# Designing a minibinder for a bacterial rhodanese domain-containing protein

The target was a bacterial rhodanese domain-containing protein.

Target sequence: MHGIVYQISTSPIDCDDYIGIDTVSEGDMAGFDYLYDTEESERSELIHDLVERILPKGMFTLDTDNETLVYQGGFEAWRKSYLDLIRTKTEAIDEDNIMEWIGPAYQLQKTIVNPLESPDYFVLESDSYGTAERSRELMLLVSKLEAGAKLYIGEILGYHA

Starting binder sequence: STAAEEFEAAVNYKYIYAKEEGNPMTKEEADDLADDVQDFLLKLKDGAAKGELNEYELKLLDKLQNTLYKIEYEYGV

Backbone model:
């Protein structure tokens, strides 16, 4: 399986602080077979995907000249939808399926840590060494932003698992 | 609709029926199938957000998400 690792920060990232294929820690959630460099020609498309497909629709706008994401608001509405999703997933669990190994309880666990249901990982607020996180940690970072705040994109890596 | 039905049939054959016939996927085949299912799930999720999915496609979204988790665990992909 393939996916992307995005380095994201609330402050500008010097190129000396970009992560690399050998400086990303897997943490509790990731199991990379290997990481690889993405092509420079792919970068604009990958940043566009982050804004338009991964992050909640309309929550950020892209400043392409500076490769920055500008927060527009909407976290509070998203937080309500996250709670509603967890409640719906919880209601799917019953005495018949609670002990299923890959069943509704497993899906709830995955939803809790990865509410955007993205295959991608995020290295947040790091120097050149960082830990791969799922989308819950990204949304925790977003929860602290005021409208007009910027997110800066550092290195973008591919992963194989 | 028709594309979704064809995709579900292909996934069920590779993951379920071939295994039942004694010819389970290799890890490389499971890796490729997981990528294909993930790509299709992204399309279904986009359609769901736009309110464009029919009842079959909404049920397929849930089924394929569970199938992807099973493939990932069983094959380590």

Every structure and binding effect described here was predicted by a computer model, not measured.

## Two helices against the target

Round 1 tried Q38F/N66D/V77I and gave a far poorer predicted binder. The binder's Q38, on helix 2, had rested against target M1 and P119 and hydrogen-bonded to the backbone of H2, a bond phenylalanine's side chain cannot make. The other two positions made only light contact. The variant could not be placed reliably, and the starting design remained the current lead.

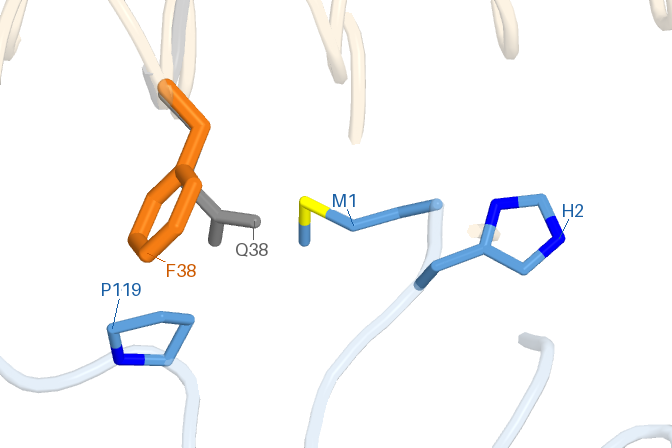
Q38F overlaid on the lead's pose, with the old side chain gray, the new one orange and target M1, H2 and P119 blue. Each close-up shows one of several predicted models, with close polar atoms joined by dashes; the description keeps to bonds found in a majority of the models.

In round 2, A34E/N66R/Y69K underperformed badly in silico. Binder Y69, on helix 3, had lain against target Y106, Q107 and K110. Lysine there and arginine at nearby position 66 may have brought too much positive charge toward target K110, though no dependable pose emerged to show it.

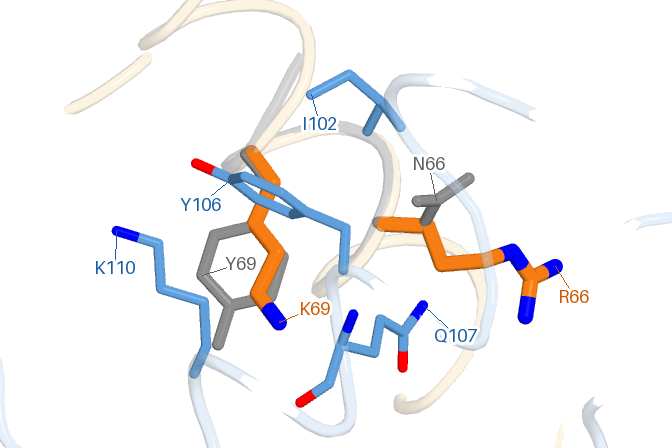
Y69K and N66R on the lead's pose, beside target I102, Y106, Q107 and K110.

D62A/Y73Q/G76D, in round 3, was expected to reduce affinity sharply and left the binding mode uncertain. Binder Y73 had covered target W101 and I102, a hydrophobic patch that glutamine would probably suit less well. Binder D62 and G76 had only grazed the target.

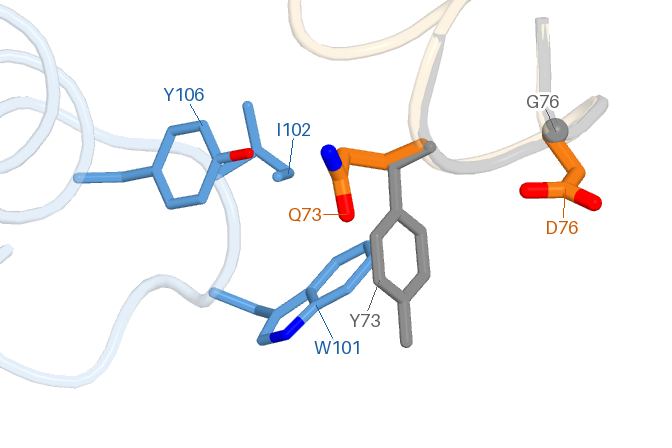
Y73Q and G76D on the lead's pose, near target W101, I102 and Y106.

## Helix 2 and the target's N-terminus

Round 4 introduced D31H/L42Y/K45E, a much poorer predicted binder with no settled pose. Binder D31 had hydrogen-bonded to target H160 and the backbone of M1, while binder K45 had met target E117. Histidine may have disrupted the former contacts, and glutamate would have set acid against acid at the latter.

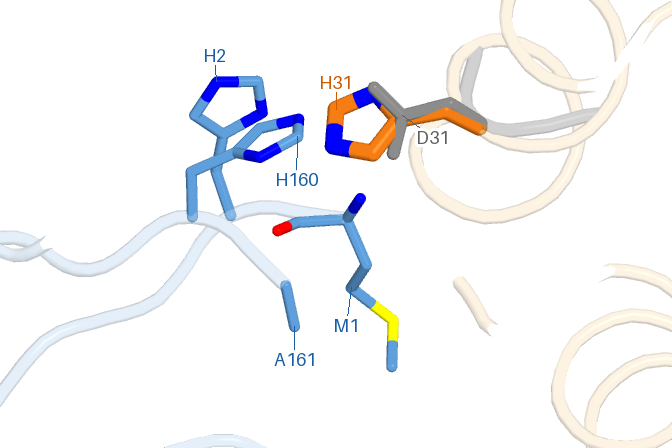
D31H on the lead's pose, among target M1, H2, H160 and A161.

Q38E/L42V/K70E followed in round 5 and underperformed by a wide margin in silico. Glutamate kept the shape of binder Q38 but lost the amide that could donate a hydrogen bond to the target's H2 backbone. Binder K70, which had leaned on target I102, also reversed charge. Either could have contributed to the loss of a clear pose.

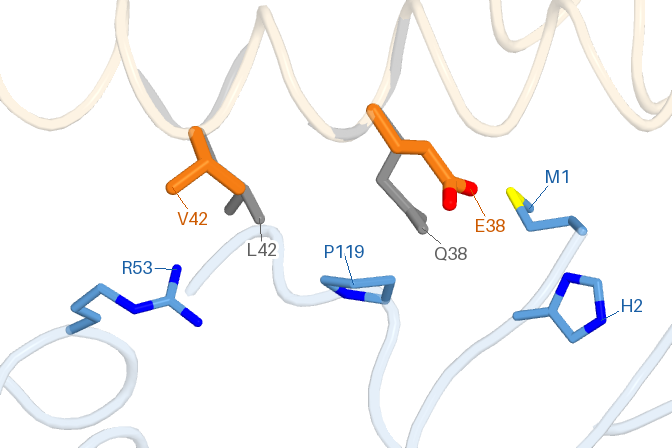
Q38E and L42V on the lead's pose, with target M1, H2, R53 and P119.

For round 6, D35N/L42N/K70Y was expected to reduce affinity greatly. Binder D35 had touched target M1 and hydrogen-bonded to both the backbone and side chain of H2. Asparagine is similar in size but replaces an acceptor oxygen with a donor, which might upset that arrangement. The variant's placement was too uncertain to tell.

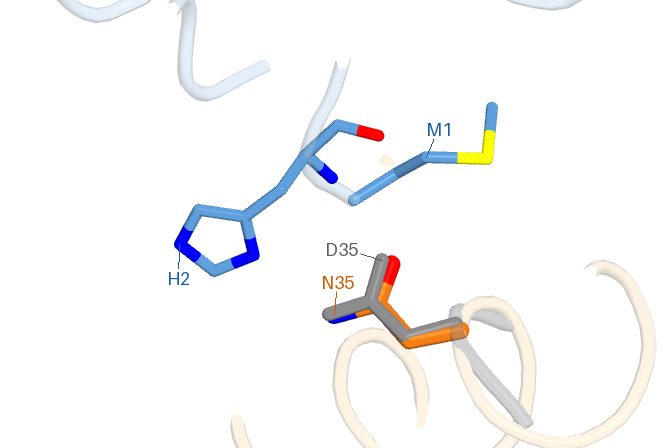
D35N on the lead's pose, next to target M1 and H2.

## Helix 3 and the binder's tail

Round 7, Q65N/K70A/G76V, produced a poorer predicted binder, though the drop was smaller than before. Binder Q65 had no lasting target contact, and G76 in the tail only brushed target A161. Alanine removed most of the side chain that binder K70 had laid against target I102, a possible cause, but the pose was again unreliable.

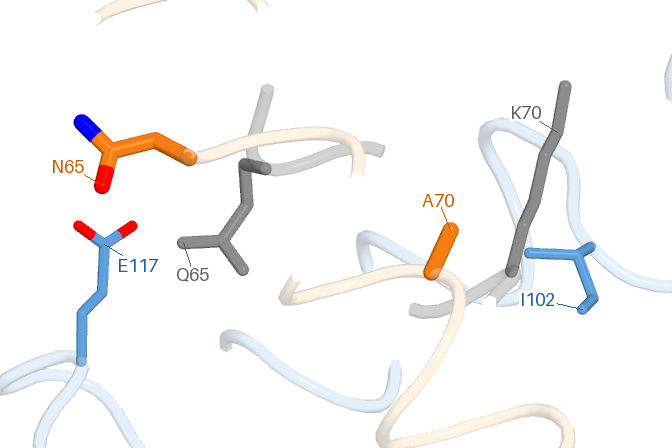
K70A and Q65N, shown with target I102 and E117.

Q38A/D62T/L68M underperformed heavily in silico in round 8, with no convincing complex. Alanine at binder position 38 could not supply the hydrogen bond to target H2 and offered little surface to M1 and P119. Since binder D62 and L68 had been marginal contacts, losing the glutamine was a plausible explanation.

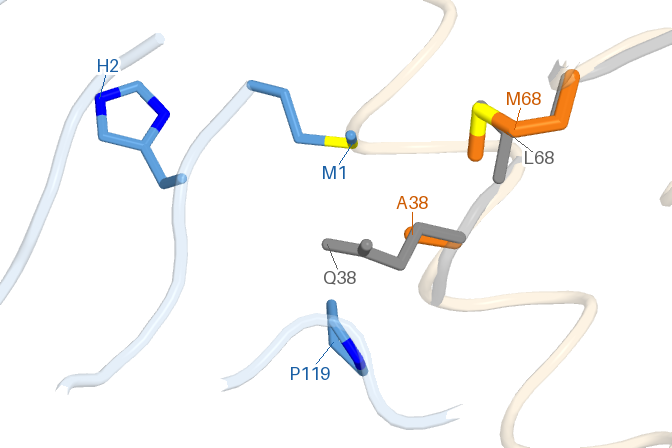
Q38A and L68M on the lead's pose, near target M1, H2 and P119.

In round 9, N66Y/K70T/G76Q was expected to reduce affinity substantially. Binder N66 had sat lightly against target I102 and Q107, where a tyrosine ring may have been too large. Threonine at 70 also shortened the reach toward target I102. No trustworthy pose was available to separate these effects.

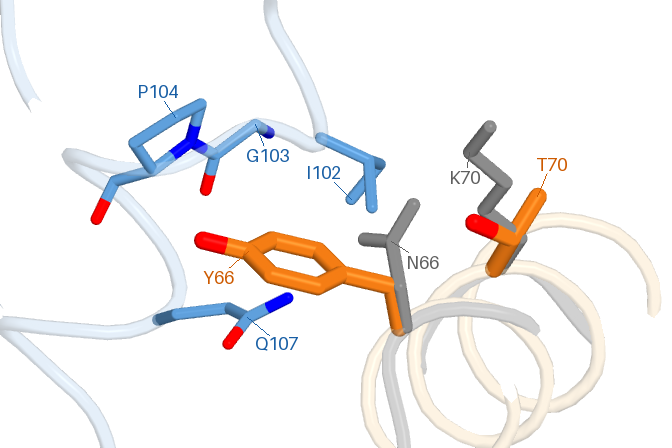
N66Y and K70T on the lead's pose, beside target I102, G103, P104 and Q107.

Round 10 brought A34V/N66A/V77M, which performed about as well as the lead in silico. The larger binder side chains made firmer contacts, V34 with target M1 and M77 with target A161, while A66 still grazed target Q107. Binder Q65 and Y73 gained packing on target E117 and Y106, respectively, but binder D35, K45 and Y69 lost packing on target M1, E117 and Y106. Gains and losses apparently cancelled, and the mutations were not kept.

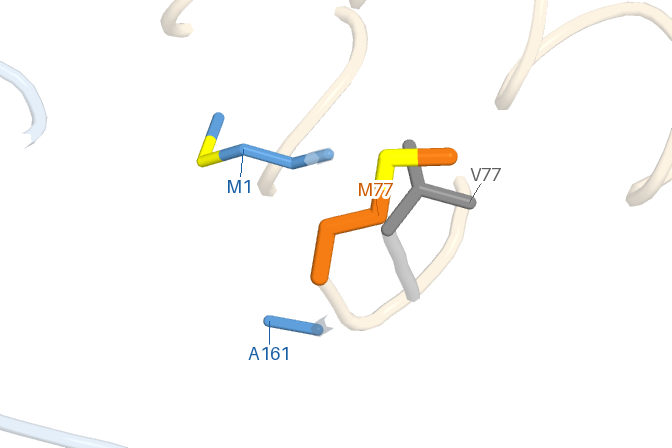
V77M, shown with target M1 and A161.

Q38R/N66L/L68Y, in round 11, was a far poorer predicted binder whose position was unresolved. Arginine can donate hydrogen bonds, but it is longer than the binder's Q38 and charged. Together with tyrosine replacing binder L68, which had just reached target M1, it may have crowded the target's N-terminus.

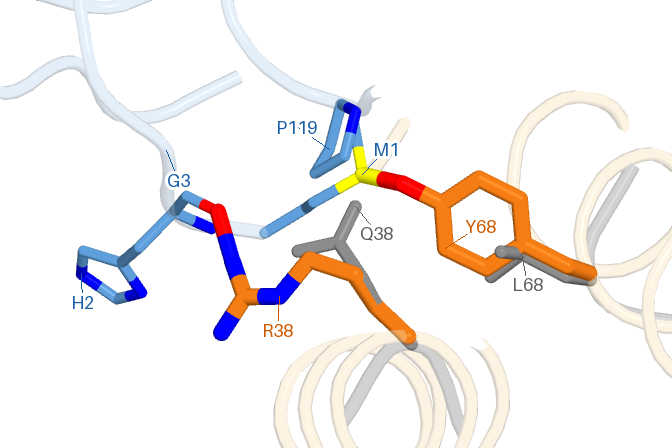
Q38R and L68Y, shown with target M1, H2, G3 and P119.

Round 12 tested L42Y/Y69D/Y73D, which underperformed severely in silico and found no clear pose. Both of these helix 3 tyrosines became short acids. Aspartate at binder position 73 would face target W101 and I102, and shielding a charge from water against such residues is usually costly.

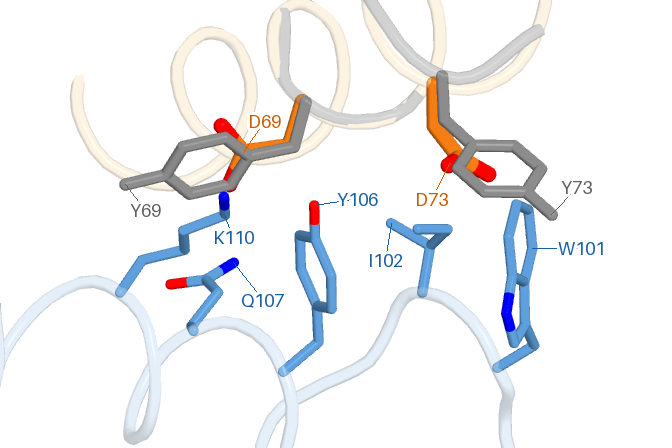
Y69D and Y73D on the lead's pose, facing target W101, I102, Y106, Q107 and K110.

With N66D/K70R/E72I, round 13 was expected to reduce affinity markedly. Binder E72 had rested on target M1 and binder K70 on target I102. Isoleucine seemed compatible with methionine, and arginine preserved the charge, yet the complex became uncertain. The old contacts did not explain this result.

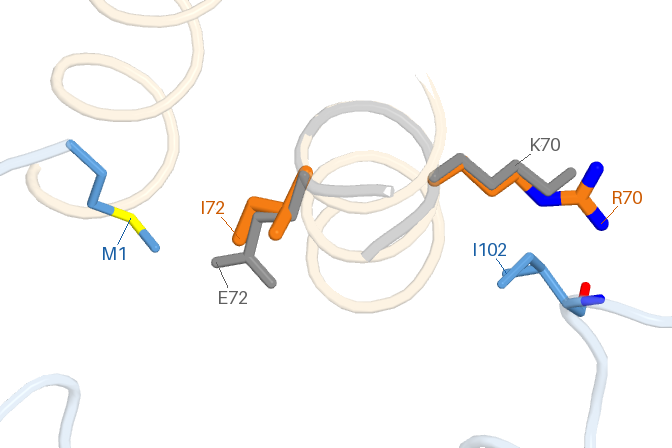
E72I and K70R on the lead's pose, with target M1 and I102.

D31M/K45H/G76I made a much poorer predicted binder in round 14, again without a reliable placement. Methionine could not reproduce binder D31's hydrogen bonds to target M1 and H160. Histidine, shorter than lysine and mostly neutral, was probably also a weaker partner for target E117.

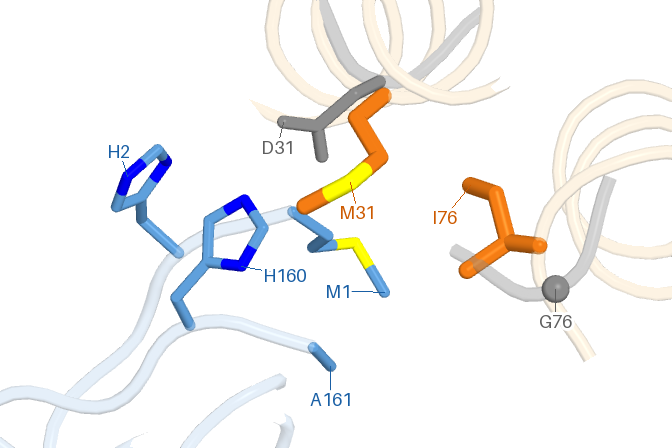
D31M and G76I on the lead's pose, near target M1, H2, H160 and A161.

Round 15 combined K50R/N66Y/K70Y and underperformed greatly in silico, leaving the pose in doubt. Binder K50 had scarcely reached target K57, and arginine kept its charge. The new tyrosines, one helical turn apart, may have overfilled the space beside target I102.

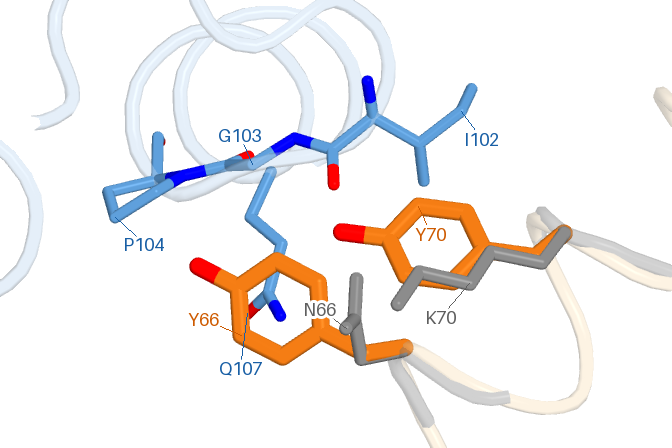
N66Y and K70Y on the lead's pose, beside target I102, G103, P104 and Q107.

## The middle of helix 2

In round 16, D39E/K43D/A48L gave a far better predicted binder. None of these binder positions had held a steady target contact, but now E39 and D43 each formed a salt bridge with target R53. Glutamate's extra reach and the charge reversal at 43 probably suited the arginine, while L48 stayed out of contact. Binder L42 also settled against target R53, binder A34 against target M1, and binder N66 hydrogen-bonded to target Q107. This became the current lead, with all three mutations carried forward.

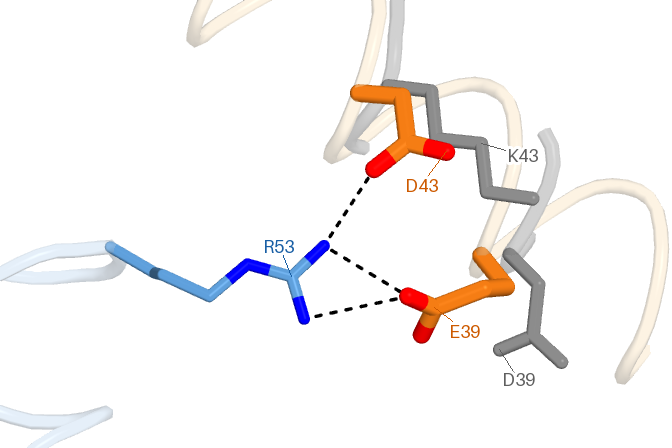
D39E and K43D, shown with target R53.

E39D/Y69D/K70A, in round 17, underperformed the new lead by a large margin in silico. Returning to aspartate at binder position 39 may have pulled the acid out of range of target R53. Helix 3 simultaneously lost side chains that had met target I102, Y106, Q107 and K110, and with no firm pose the cause stayed open.

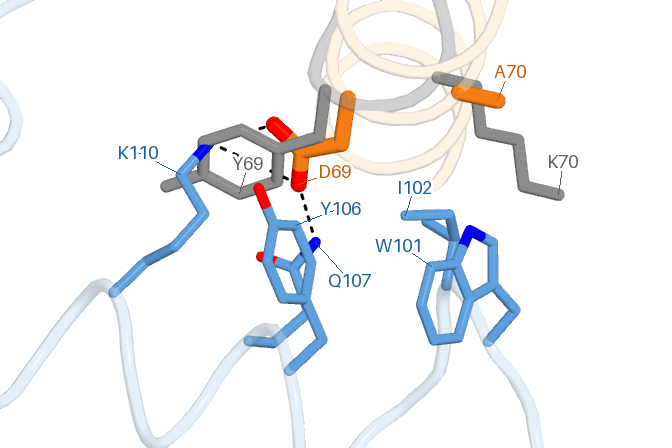
Y69D and K70A, shown with target W101, I102, Y106, Q107 and K110.

Round 18 applied D35Q/D43W/K70Y, which was expected to reduce affinity steeply. Tryptophan at binder position 43 could not keep the salt bridge to target R53, and the longer, neutral glutamine at 35 may have fitted target H2 poorly. Binder K70's contact with target I102 was also at stake, and the variant could not be positioned with confidence.

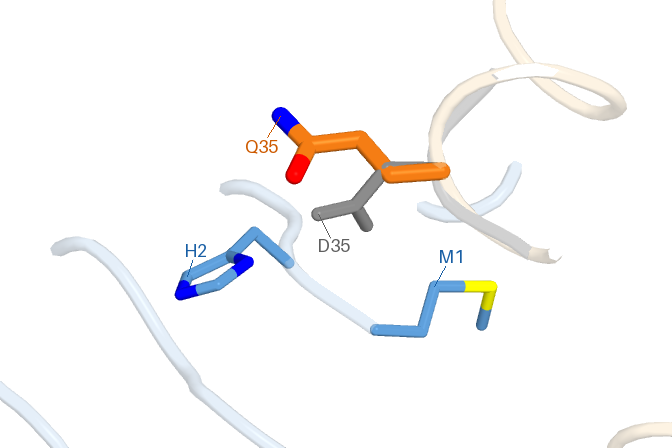
D35Q on the lead's pose, next to target M1 and H2.

## Helix 3 and the target's helical face

K50E/D62L/Y69S, in round 19, strongly outperformed the lead in silico. Binder S69 still touched target Y106 and now hydrogen-bonded to Q107 and K110, so the aromatic ring had been dispensable. Binder L62 lay against target K89, whose long hydrocarbon stem can suit a leucine, where aspartate had only skimmed it. Binder Q65 gained hydrogen bonds to target K89 and E117, while binder E50 remained barely in contact with target K57. All three mutations were kept, though their separate contributions were unknown.

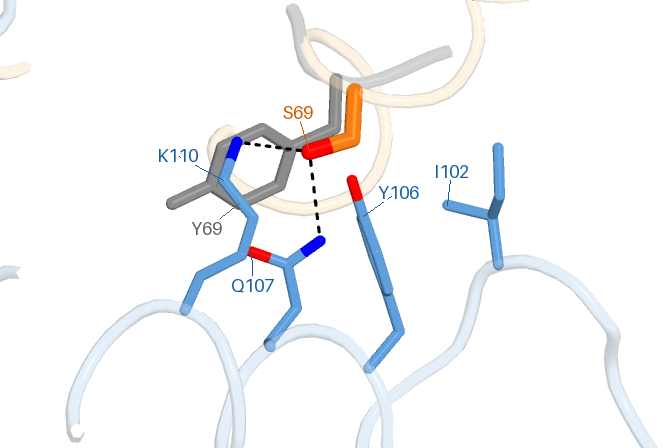
Y69S, shown with target I102, Y106, Q107 and K110.

## What this target wants

The best design came from round 19 and carried D39E/K43D/A48L/K50E/D62L/Y69S. It was a far better predicted binder than the start, with a confidently modelled interface.

Final binder sequence: STAAEEFEAAVNYKYIYAKEEGNPMTKEEADDLADDVQEFLLDLKDGLAEGELNEYELKLLLKLQNTLSKIEYEYGV

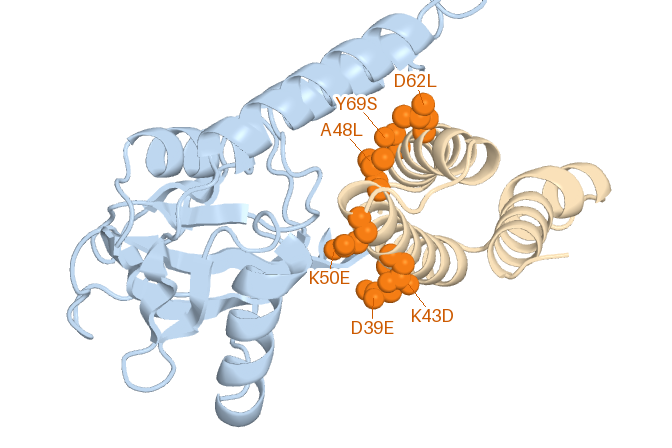
The whole final complex, with the target pale blue, the binder pale orange and the side chains changed from the start as orange spheres.

On binder helix 2, the predictions favored aspartates at 31 and 35 to hydrogen-bond with target M1, H2 and H160, and glutamine at 38 against target M1 and P119. They favored acids at binder positions 39 and 43 to pair with target R53, with leucine at 42 alongside, and lysine at 45 for a salt bridge to target E117.

On binder helix 3, they favored leucine at 62 against target K89 and neutral polar residues at 65, 66 and 69. In the best design these bonded with target K89, E117, Q107, K110 and the backbone of I102 and G103, although alanine at 66 had been tolerated earlier. Binder K70 and Y73 covered target I102, with Y73 extending onto W101, and binder A34 and E72 flanked target M1.

The predictions argued against replacing binder D31, D35, Q38, K45 or K70, placing bulk or charge at 66, placing charge at 69, or trading the ring at 73 for a smaller polar group. Because mutations always came in threes, these preferences remained inferences about combinations.